Fitting a minibinder to a bacterial transcriptional regulator

The binder covers a surface of a bacterial transcriptional regulator that runs along one helix, over the following loop, and onto neighboring strands and helices. All structures and mutation effects here are computed, not measured.

Target sequence: MKAIIEVKRRGSVFNPARKQIAEAGRGRTPDYRLSFESARTLFAELTPARLDLLNTLRGLGPSSVYALAKAAGRNYSNVHTDIARLTELGLVDRNEDDTVEVKFNAVEIRMALEQAA

The starting binder, 87 residues in three helices: SEEERKRRDLEELLDILEQFFELLERAVEKGDAEIFGEVVRDVNGILYNMEMRVPEVAPEVARYFRREIRRVKRRLREVKREFARRQ

A model of the two together, with the target as the first chain:
């Protein structure tokens, strides 16, 4: 399963969301899609540090935020903030035992360019 | 108008959220952890999209949608507790 991060024009969220509703109703689990309206907004949320953190967490499997911060060699408070935001973006799963994990095996960033005049 | 379109987009996102909650409820009934986890992720993504759009609308409209976002987040927490309880 992949996370597909897209920079698309306004309104791009609706069609993927409707497809995910249909696929889940059929018992299917397609790739996760998250859309941003600009590259600026995308990289303001998905900083290099946060992307590195996703990769570290993927390698650990389900972990406490404290254990993740130690594995990443980073400040606990900053990792806690990054994980909270990544969870809100749908890129980190928080389990009922309060561990966090990344279930994606890849993150793809895609940006559609304007058509030539 | 552009302001009217921004409001309609937020309303459509709420309608999409309601459809996702129907799927969450079915996943709870079936004990389907894989579908439940996926749909929770999708709900979080839609909420994020709503939060980014809220500052773009008039103050009264923004207040309405902020209240709706809080209500959805509470509903999500409740559904997650119910799913966990049935495990």
């Amino acid at each position: 399963m992949k996370a597909i991060i897209e920079v698309k024009r306004r309104g791009s969220v609706f069609n993927p969301a409707r497809k995910q509703i249909a696929e889940a109703g059929r018992g299917r689990t397609p790739d996760y899609r998250l859309s941003f309206e600009s590259a600026r907004t995308l990289f303001a949320e998905l900083t290099p540090a946060r992307l590195d953190l996703l990769n570290t967490l993927r390698g650990l499997g389900p972990s406490s935020v404290y254990a993740l911060a130690k594995a990443a060699g980073r400040n606990y408070s900053n990792v806690h903030t990054d994980i909270a935001r990544l969870t809100e973006l749908g890129l980190v799963d928080r389990n009922e035992d309060d561990t966090v994990e990344v279930k994606f095996n890849a993150v793809e960033i895609r940006m559609a360019l304007e058509q030539a005049a | 108008s552009e302001e009217e379109r921004k409001r309609r987009d937020l309303e459509e996102l709420l309608d999409i959220l309601e459809q996702f909650f129907e799927l969450l409820e079915r996943a709870v009934e079936k004990g389907d952890a894989e579908i439940f986890g996926e749909v929770v992720r999708d709900v979080n993504g839609i909420l994020y999209n709503m939060e980014m759009r809220v500052p773009e609308v008039a103050p009264e409209v923004a207040r309405y949608f902020r209240r709706e976002i809080r209500r959805v987040k509470r509903r999500l927490r409740e559904v997650k507790r119910e799913f966990a309880r049935r495990q």

Each mutant is made from the best design so far, called the template, and compared with it.

With arginine in place of Gln19 and aspartate in place of Glu34, does the binder retain, exceed or fall short of the template's binding? It is predicted to fall far short. In the template, Gln19 on helix 1 rests against target Ile21, and Glu34 on helix 2 against target Thr29. The mutant cannot be placed reliably, so contacts cannot show which swap is responsible.

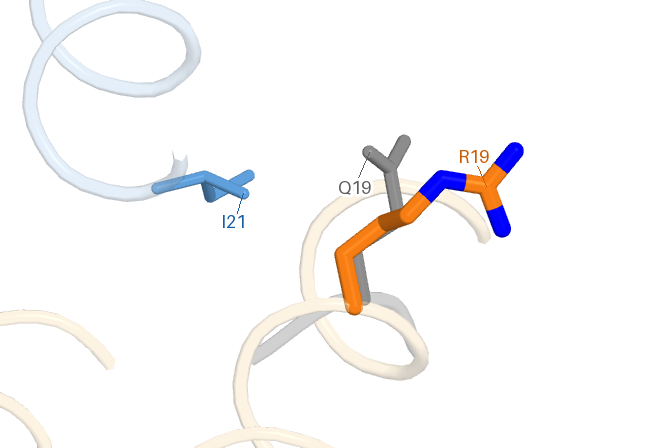
Arginine in place of Gln19 beside target Ile21, with the old side chain gray, the new one orange and the target blue. Only one of the repeated predictions is pictured each time, with dashes for its possible hydrogen bonds; the description keeps to bonds found in a majority of the models.

Suppose helix 2 has leucine in place of Arg41 and methionine in place of Ile46. Is that an upgrade? No, a large predicted downgrade. Arg41 lies against target Tyr32, Gly90 and Phe104 and forms a salt bridge with Asp93, while binder Ile46 only grazes target Val13 and Ala17. Leucine cannot pair with an acid, which may matter, but the mutant's position is too uncertain to tell.

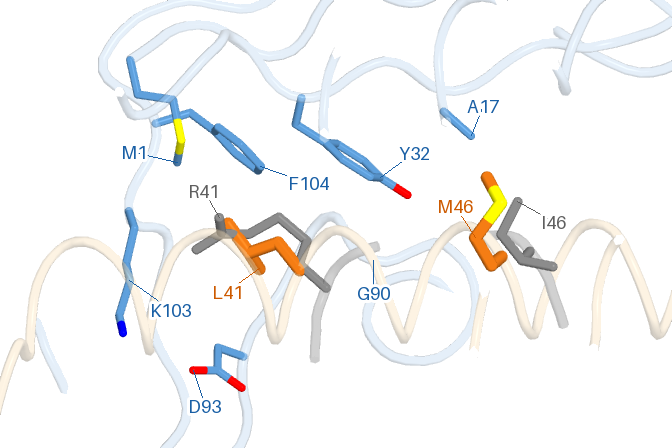
Leucine in place of Arg41 and methionine in place of Ile46, with target Ala17, Tyr32, Asp93 and Phe104.

How does binding shift, if at all, with glutamine in place of both Arg26 and Tyr48? It shifts far downward in the prediction, and no dependable complex emerges. Arg26 on helix 1 has no lasting contact, whereas Tyr48 on helix 2 nestles among target Phe36, Glu45, Arg85 and Leu89, hydrogen bonding to the glutamate. Losing that ring is the likelier cause.

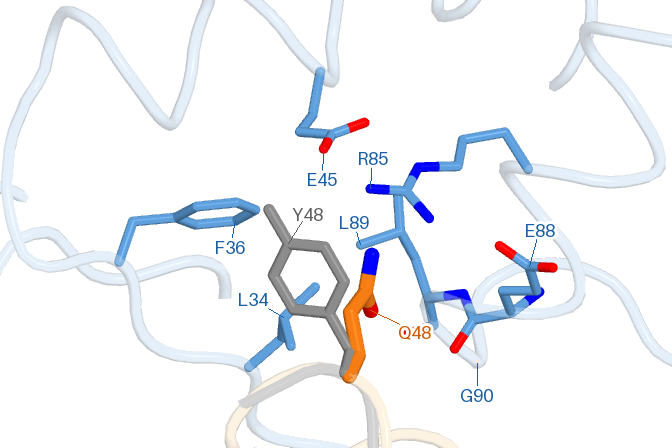
Glutamine in place of Tyr48, laid onto the template's pose, with target Phe36, Glu45, Arg85 and Leu89.

Would a mutant with asparagine in place of Asp42 and tyrosine in place of Asn44 bind more weakly or more strongly? More strongly, by prediction, and it becomes the template. On helix 2, the now neutral residue 42 keeps target Gln20 and adds Tyr32. Binder Tyr44 settles onto target Thr87 and Glu88, which asparagine only skims, and binder Lys80 gains a hydrogen bond to the backbone of target Arg94. Fuller packing plausibly helps, though neither swap can be credited alone.

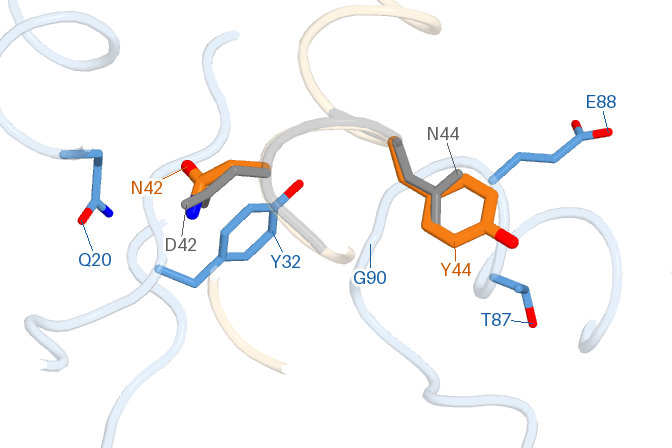
Tyrosine in place of Asn44 and asparagine in place of Asp42, with target Gln20, Tyr32, Thr87 and Glu88.

Which direction does affinity move with isoleucine in place of Asp9 and glutamate in place of Arg53? Steeply downward, as computed. Position 9 on helix 1 loses its contact with target Phe14. Position 53 on helix 2 trades one like-charged neighbor, target Arg10, for another, Glu37. The salt bridge from binder Glu56 to target Arg10 also goes, as does Lys80's hydrogen bond. Lost packing and repulsion between acids could both contribute.

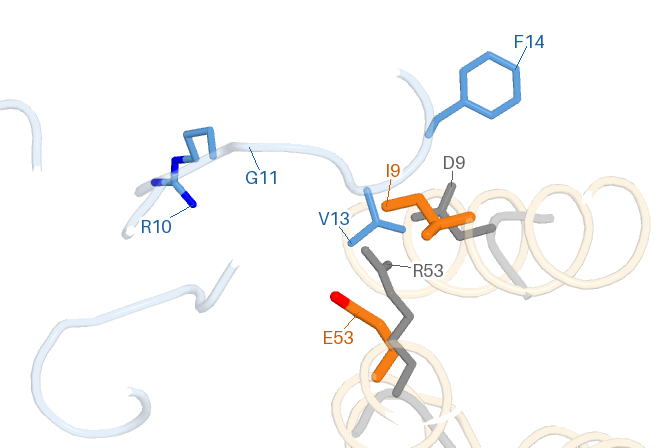
Glutamate in place of Arg53 and isoleucine in place of Asp9, with target Arg10, Val13 and Phe14.

With methionine in place of Glu38 and tyrosine in place of Glu56, does the binder become less sticky? No, it is predicted to be stickier, and both swaps join the template. On helix 2, Met38 gives up a hydrogen bond to target Gln20, keeps Thr29 and adds Ala24. The binder's loop residue 56 loses its salt bridge to target Arg10 but no longer holds an acid near Glu37. Binder Leu13, Phe20 and Ile35 all gain nonpolar contacts. Snugger packing or the removal of acids may explain the gain.

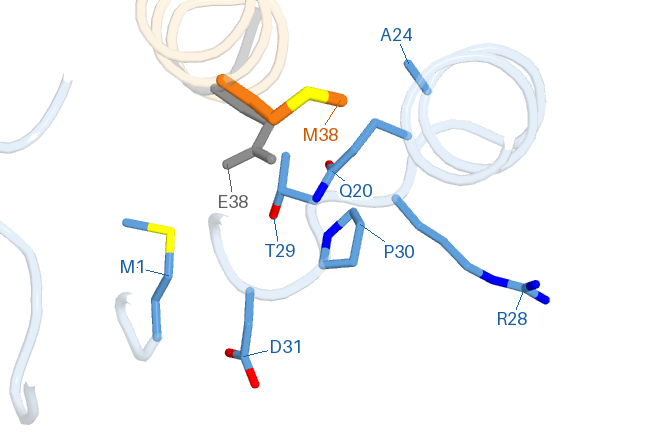
Methionine in place of Glu38, with target Gln20, Ala24 and Thr29.

Does a mutant with glutamine in place of Leu13 and glutamate in place of Lys80 retain, exceed or fall short of the template's binding? It falls far short in the prediction. Gln13 on helix 1 keeps target Phe14 but loses Val13, and binder Met38 leaves target Thr29. Position 80 on helix 3 stops brushing target Arg94 and Glu96. A polar amide may suit the greasy patch poorly, but the new acid could also be at fault.

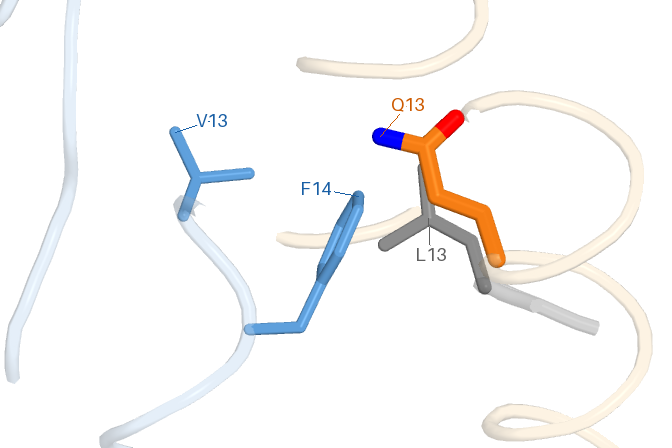
Glutamine in place of Leu13, with target Val13 and Phe14.

Suppose serine goes in place of Gln19 and glutamate in place of Ile35. Is that an upgrade? No, a predicted downgrade. Ser19 still meets target Ile21. Ile35 on helix 2 covers target Ala24 and Gly27, whereas glutamate hardly reaches Ala24. Those small residues offer no opposite charge, so the swap at 35 seems the costlier one.

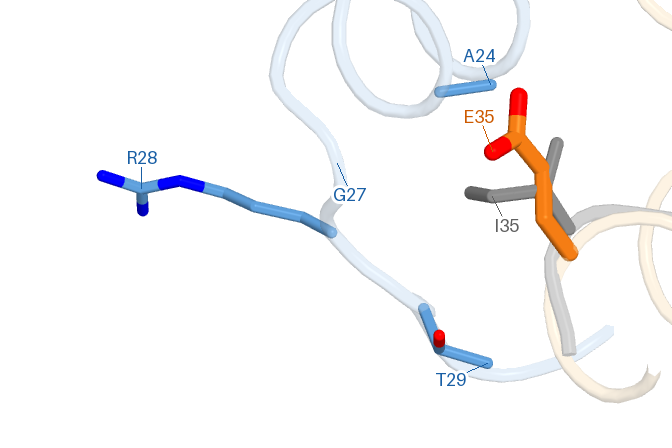
Glutamate in place of Ile35, with target Ala24, Gly27, Arg28 and Thr29.

How, if at all, does binding shift with glutamate in place of Arg41 and threonine in place of Ile46? Modelled binding shifts sharply downward. In this template Arg41 touches target Met1, Tyr32 and Phe104, with a backbone hydrogen bond to Tyr32 and the bridge to Asp93. Glutamate still meets Tyr32 but sets its negative charge beside Asp93, probably turning attraction into repulsion. Thr46 loses only faint contacts, while binder Ile35 and Met38 slip off target Ala24.

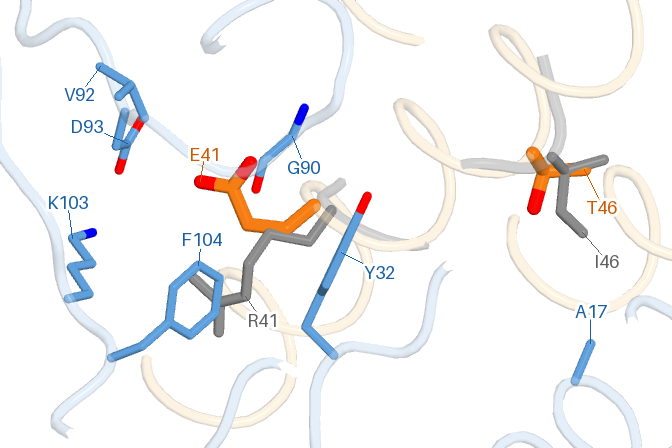
Glutamate in place of Arg41 and threonine in place of Ile46, with target Ala17, Tyr32, Asp93 and Phe104.

Would lysine in place of Tyr44 and tryptophan in place of Gly45 make binding weaker or stronger? Probably neither; the predictions are roughly equal, and the template stays. On helix 2, Trp45 spreads across target Tyr32, Leu34, Ser35, Phe36 and Leu89, where glycine makes almost no contact. Lys44 exchanges the ring's packing for a hydrogen bond to the backbone of target Thr87. A gain may cancel a loss, or both swaps may matter little.

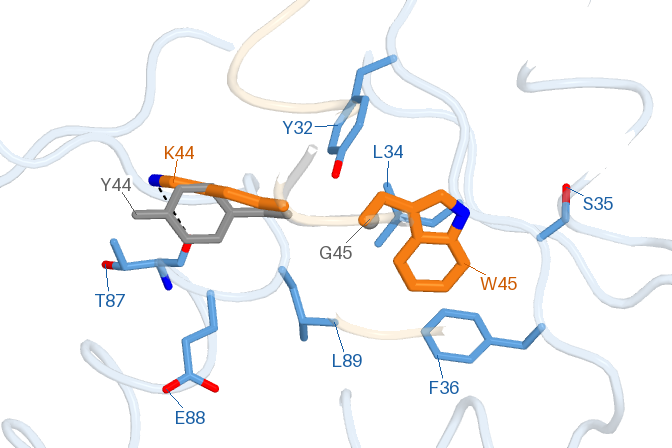
Tryptophan in place of Gly45 and lysine in place of Tyr44, with target Tyr32, Leu34, Phe36 and Thr87.

Which way does affinity move with serine in place of Glu12 and arginine in place of Tyr48? Downward, as modelled. Ser12 on helix 1 keeps target Phe14 but forfeits a salt bridge with Arg18. Binder Arg48 still lies on target Phe36 and Leu89, yet loses the hydrogen bond to Glu45 and brings positive charge near Arg85. Either change in charge could account for the decline.

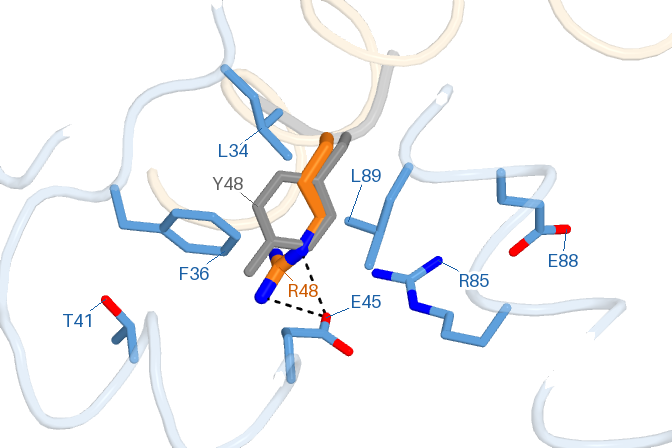
Arginine in place of Tyr48, with target Phe36, Glu45, Arg85 and Leu89.

With glutamine in place of Glu2 and isoleucine in place of Arg5, is the binder less sticky? No, it is predicted to be about equally sticky, and neither swap is kept. Position 2, at the start of helix 1, makes no stable contact either way. Ile5 touches target Arg10 as arginine does, without the like charge, so that repulsion appears to cost little.

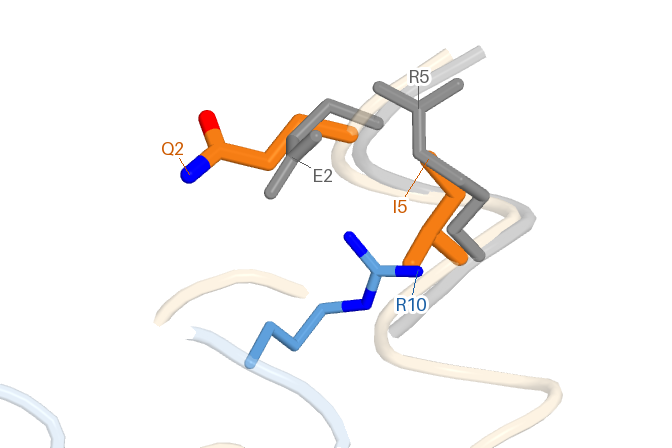
Isoleucine in place of Arg5 and glutamine in place of Glu2, with target Arg10.

Given phenylalanine in place of Leu13 and valine in place of Arg41, does binding match, exceed or fall short of the template's? It is computed to fall far short. Phe13 preserves the contacts with target Val13 and Phe14. Binder Val41 reaches target Tyr32 and Phe104, but the salt bridge and backbone hydrogen bond are gone, and binder Ile35 and Met38 leave target Ala24. This suggests that nonpolar packing alone is not enough at 41.

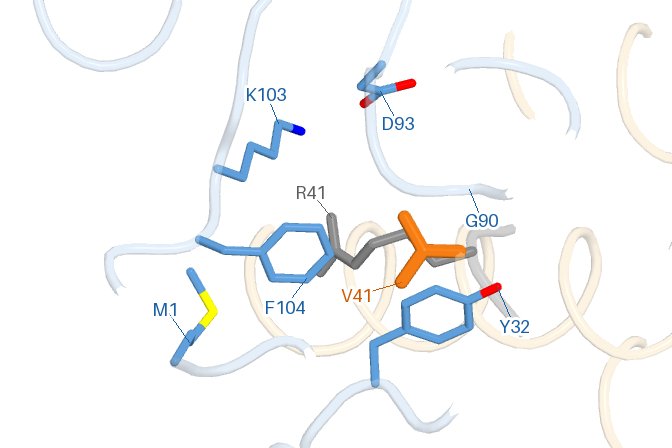
Valine in place of Arg41, with target Met1, Tyr32, Asp93 and Phe104.

Suppose the binder carries aspartate in place of Glu2 and glutamate in place of Arg41. Would that be an upgrade? No, a severe predicted downgrade. Glu41 again sits close to target Asp93, and the packing on target Ala24 is again lost. Because the swap at 2 is conservative and makes no steady contact, the evidence points strongly to the charge reversal at 41.

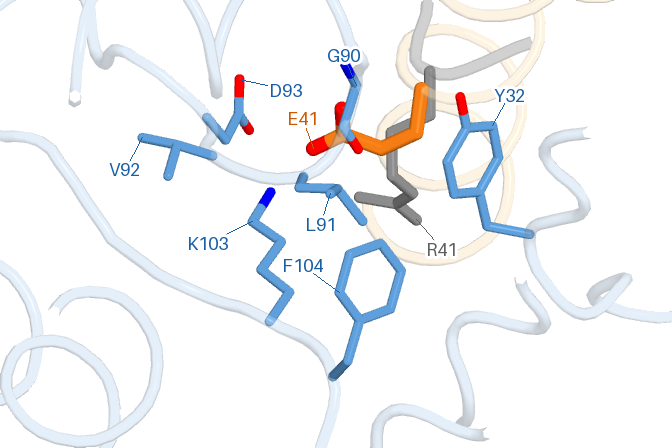
Glutamate in place of Arg41, with target Tyr32, Gly90 and Asp93.

Does binding shift with lysine in place of Arg5 and tyrosine in place of Leu13? Predicted binding hardly shifts, so the template stands. Lys5 lets go of target Arg10. Binder Tyr13 holds target Phe14, although both it and binder Asn49 lose target Val13. Those contacts with Arg10 and Val13 therefore look dispensable.

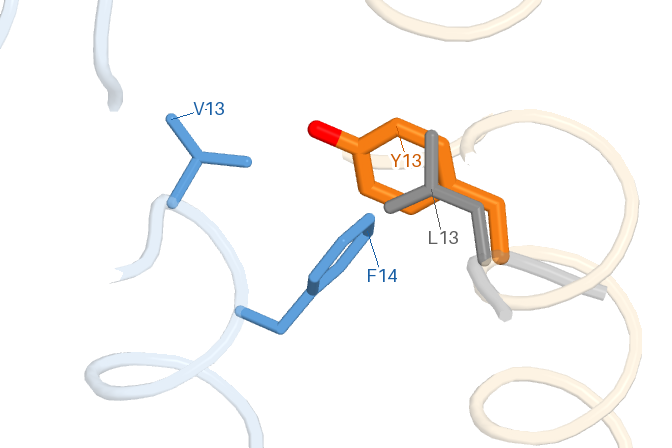
Tyrosine in place of Leu13, with target Val13 and Phe14.

Would threonine in place of Arg41 and methionine in place of Tyr48 give weaker or stronger binding? Weaker, by prediction. Thr41 keeps target Tyr32 and finds a hydrogen bond to Lys103, but lacks the bridge to Asp93. Binder Met48 lies against target Leu34, Arg85 and Leu89, losing Phe36 and Glu45. New bonds to target Lys103, including one involving binder Gly37, may explain why the drop is milder than with other swaps at 41.

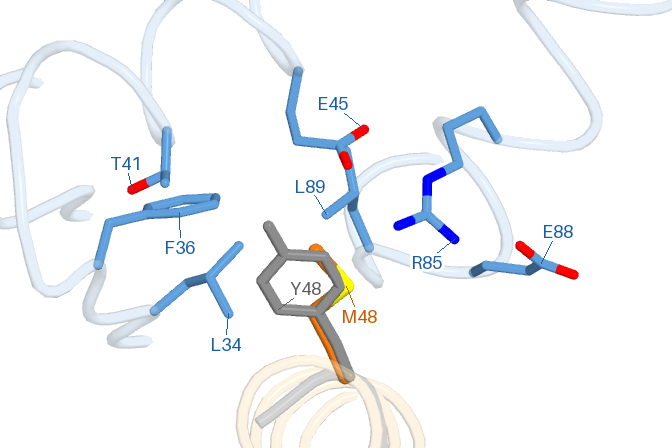
Methionine in place of Tyr48, with target Leu34, Phe36, Glu45, Arg85 and Leu89.

Which direction does affinity move with methionine in place of Leu13 and serine in place of Met38? Computed affinity stays about put, and the template is unchanged. Met13 keeps target Phe14 without Val13, and binder Ser38 keeps target Thr29 without Ala24. Methionine's bulk at 38 thus seems optional, and the earlier gain may owe more to shedding an acid at 38 or 56.

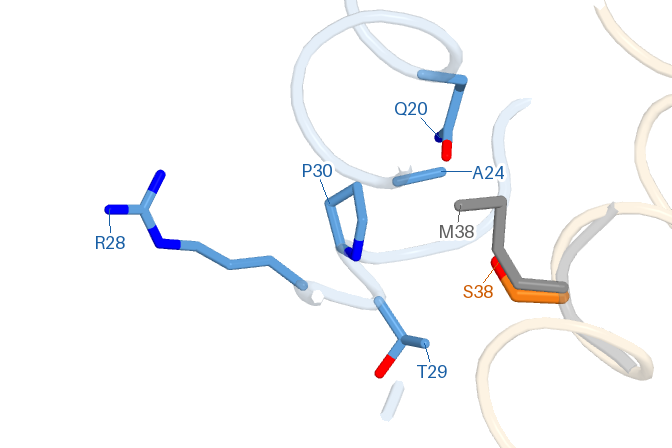
Serine in place of Met38, with target Gln20, Ala24 and Thr29.

The best design has asparagine in place of Asp42, tyrosine in place of Asn44, methionine in place of Glu38 and tyrosine in place of Glu56. It is predicted to bind far better than the starting design, with a confidently modelled interface.

Its sequence: SEEERKRRDLEELLDILEQFFELLERAVEKGDAEIFGMVVRNVYGILYNMEMRVPYVAPEVARYFRREIRRVKRRLREVKREFARRQ

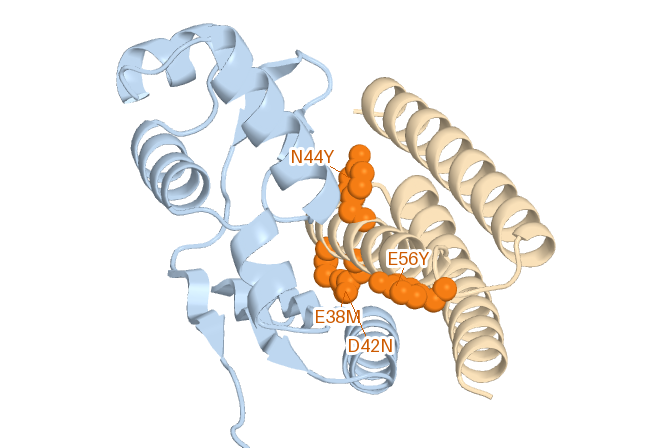
The whole final complex, with the target pale blue, the binder pale orange and side chains that differ from the start as orange spheres.

Against this target, the predictions most consistently favor arginine at binder position 41, long enough to lie along target Tyr32 and Phe104 and charged to pair with Asp93. They also favor tyrosine at 48, with a ring for target Phe36 and Leu89 and a hydroxyl for Glu45. Every mutant lacking either fares worse, though each carries a second swap. Nearby on the binder, they favor Asn42 together with Tyr44, and uncharged residues at 38 and 56.

Along the target helix from Val13 to Ala24, the favored design presents a nonpolar face of Leu13, Ile16, Phe20, Leu23 and Ile35, edged by Asp9 and by Glu12, which pairs with target Arg18. Methionine or tyrosine appears acceptable at binder position 13, and positions 2 and 5 seem tolerant. The predictions argue against an acid at 41, and more tentatively against acids at 35 or 53, glutamine at 13 and positive charge at 48. Extra contact, as in the mutant bearing Trp45, does not guarantee better predicted binding.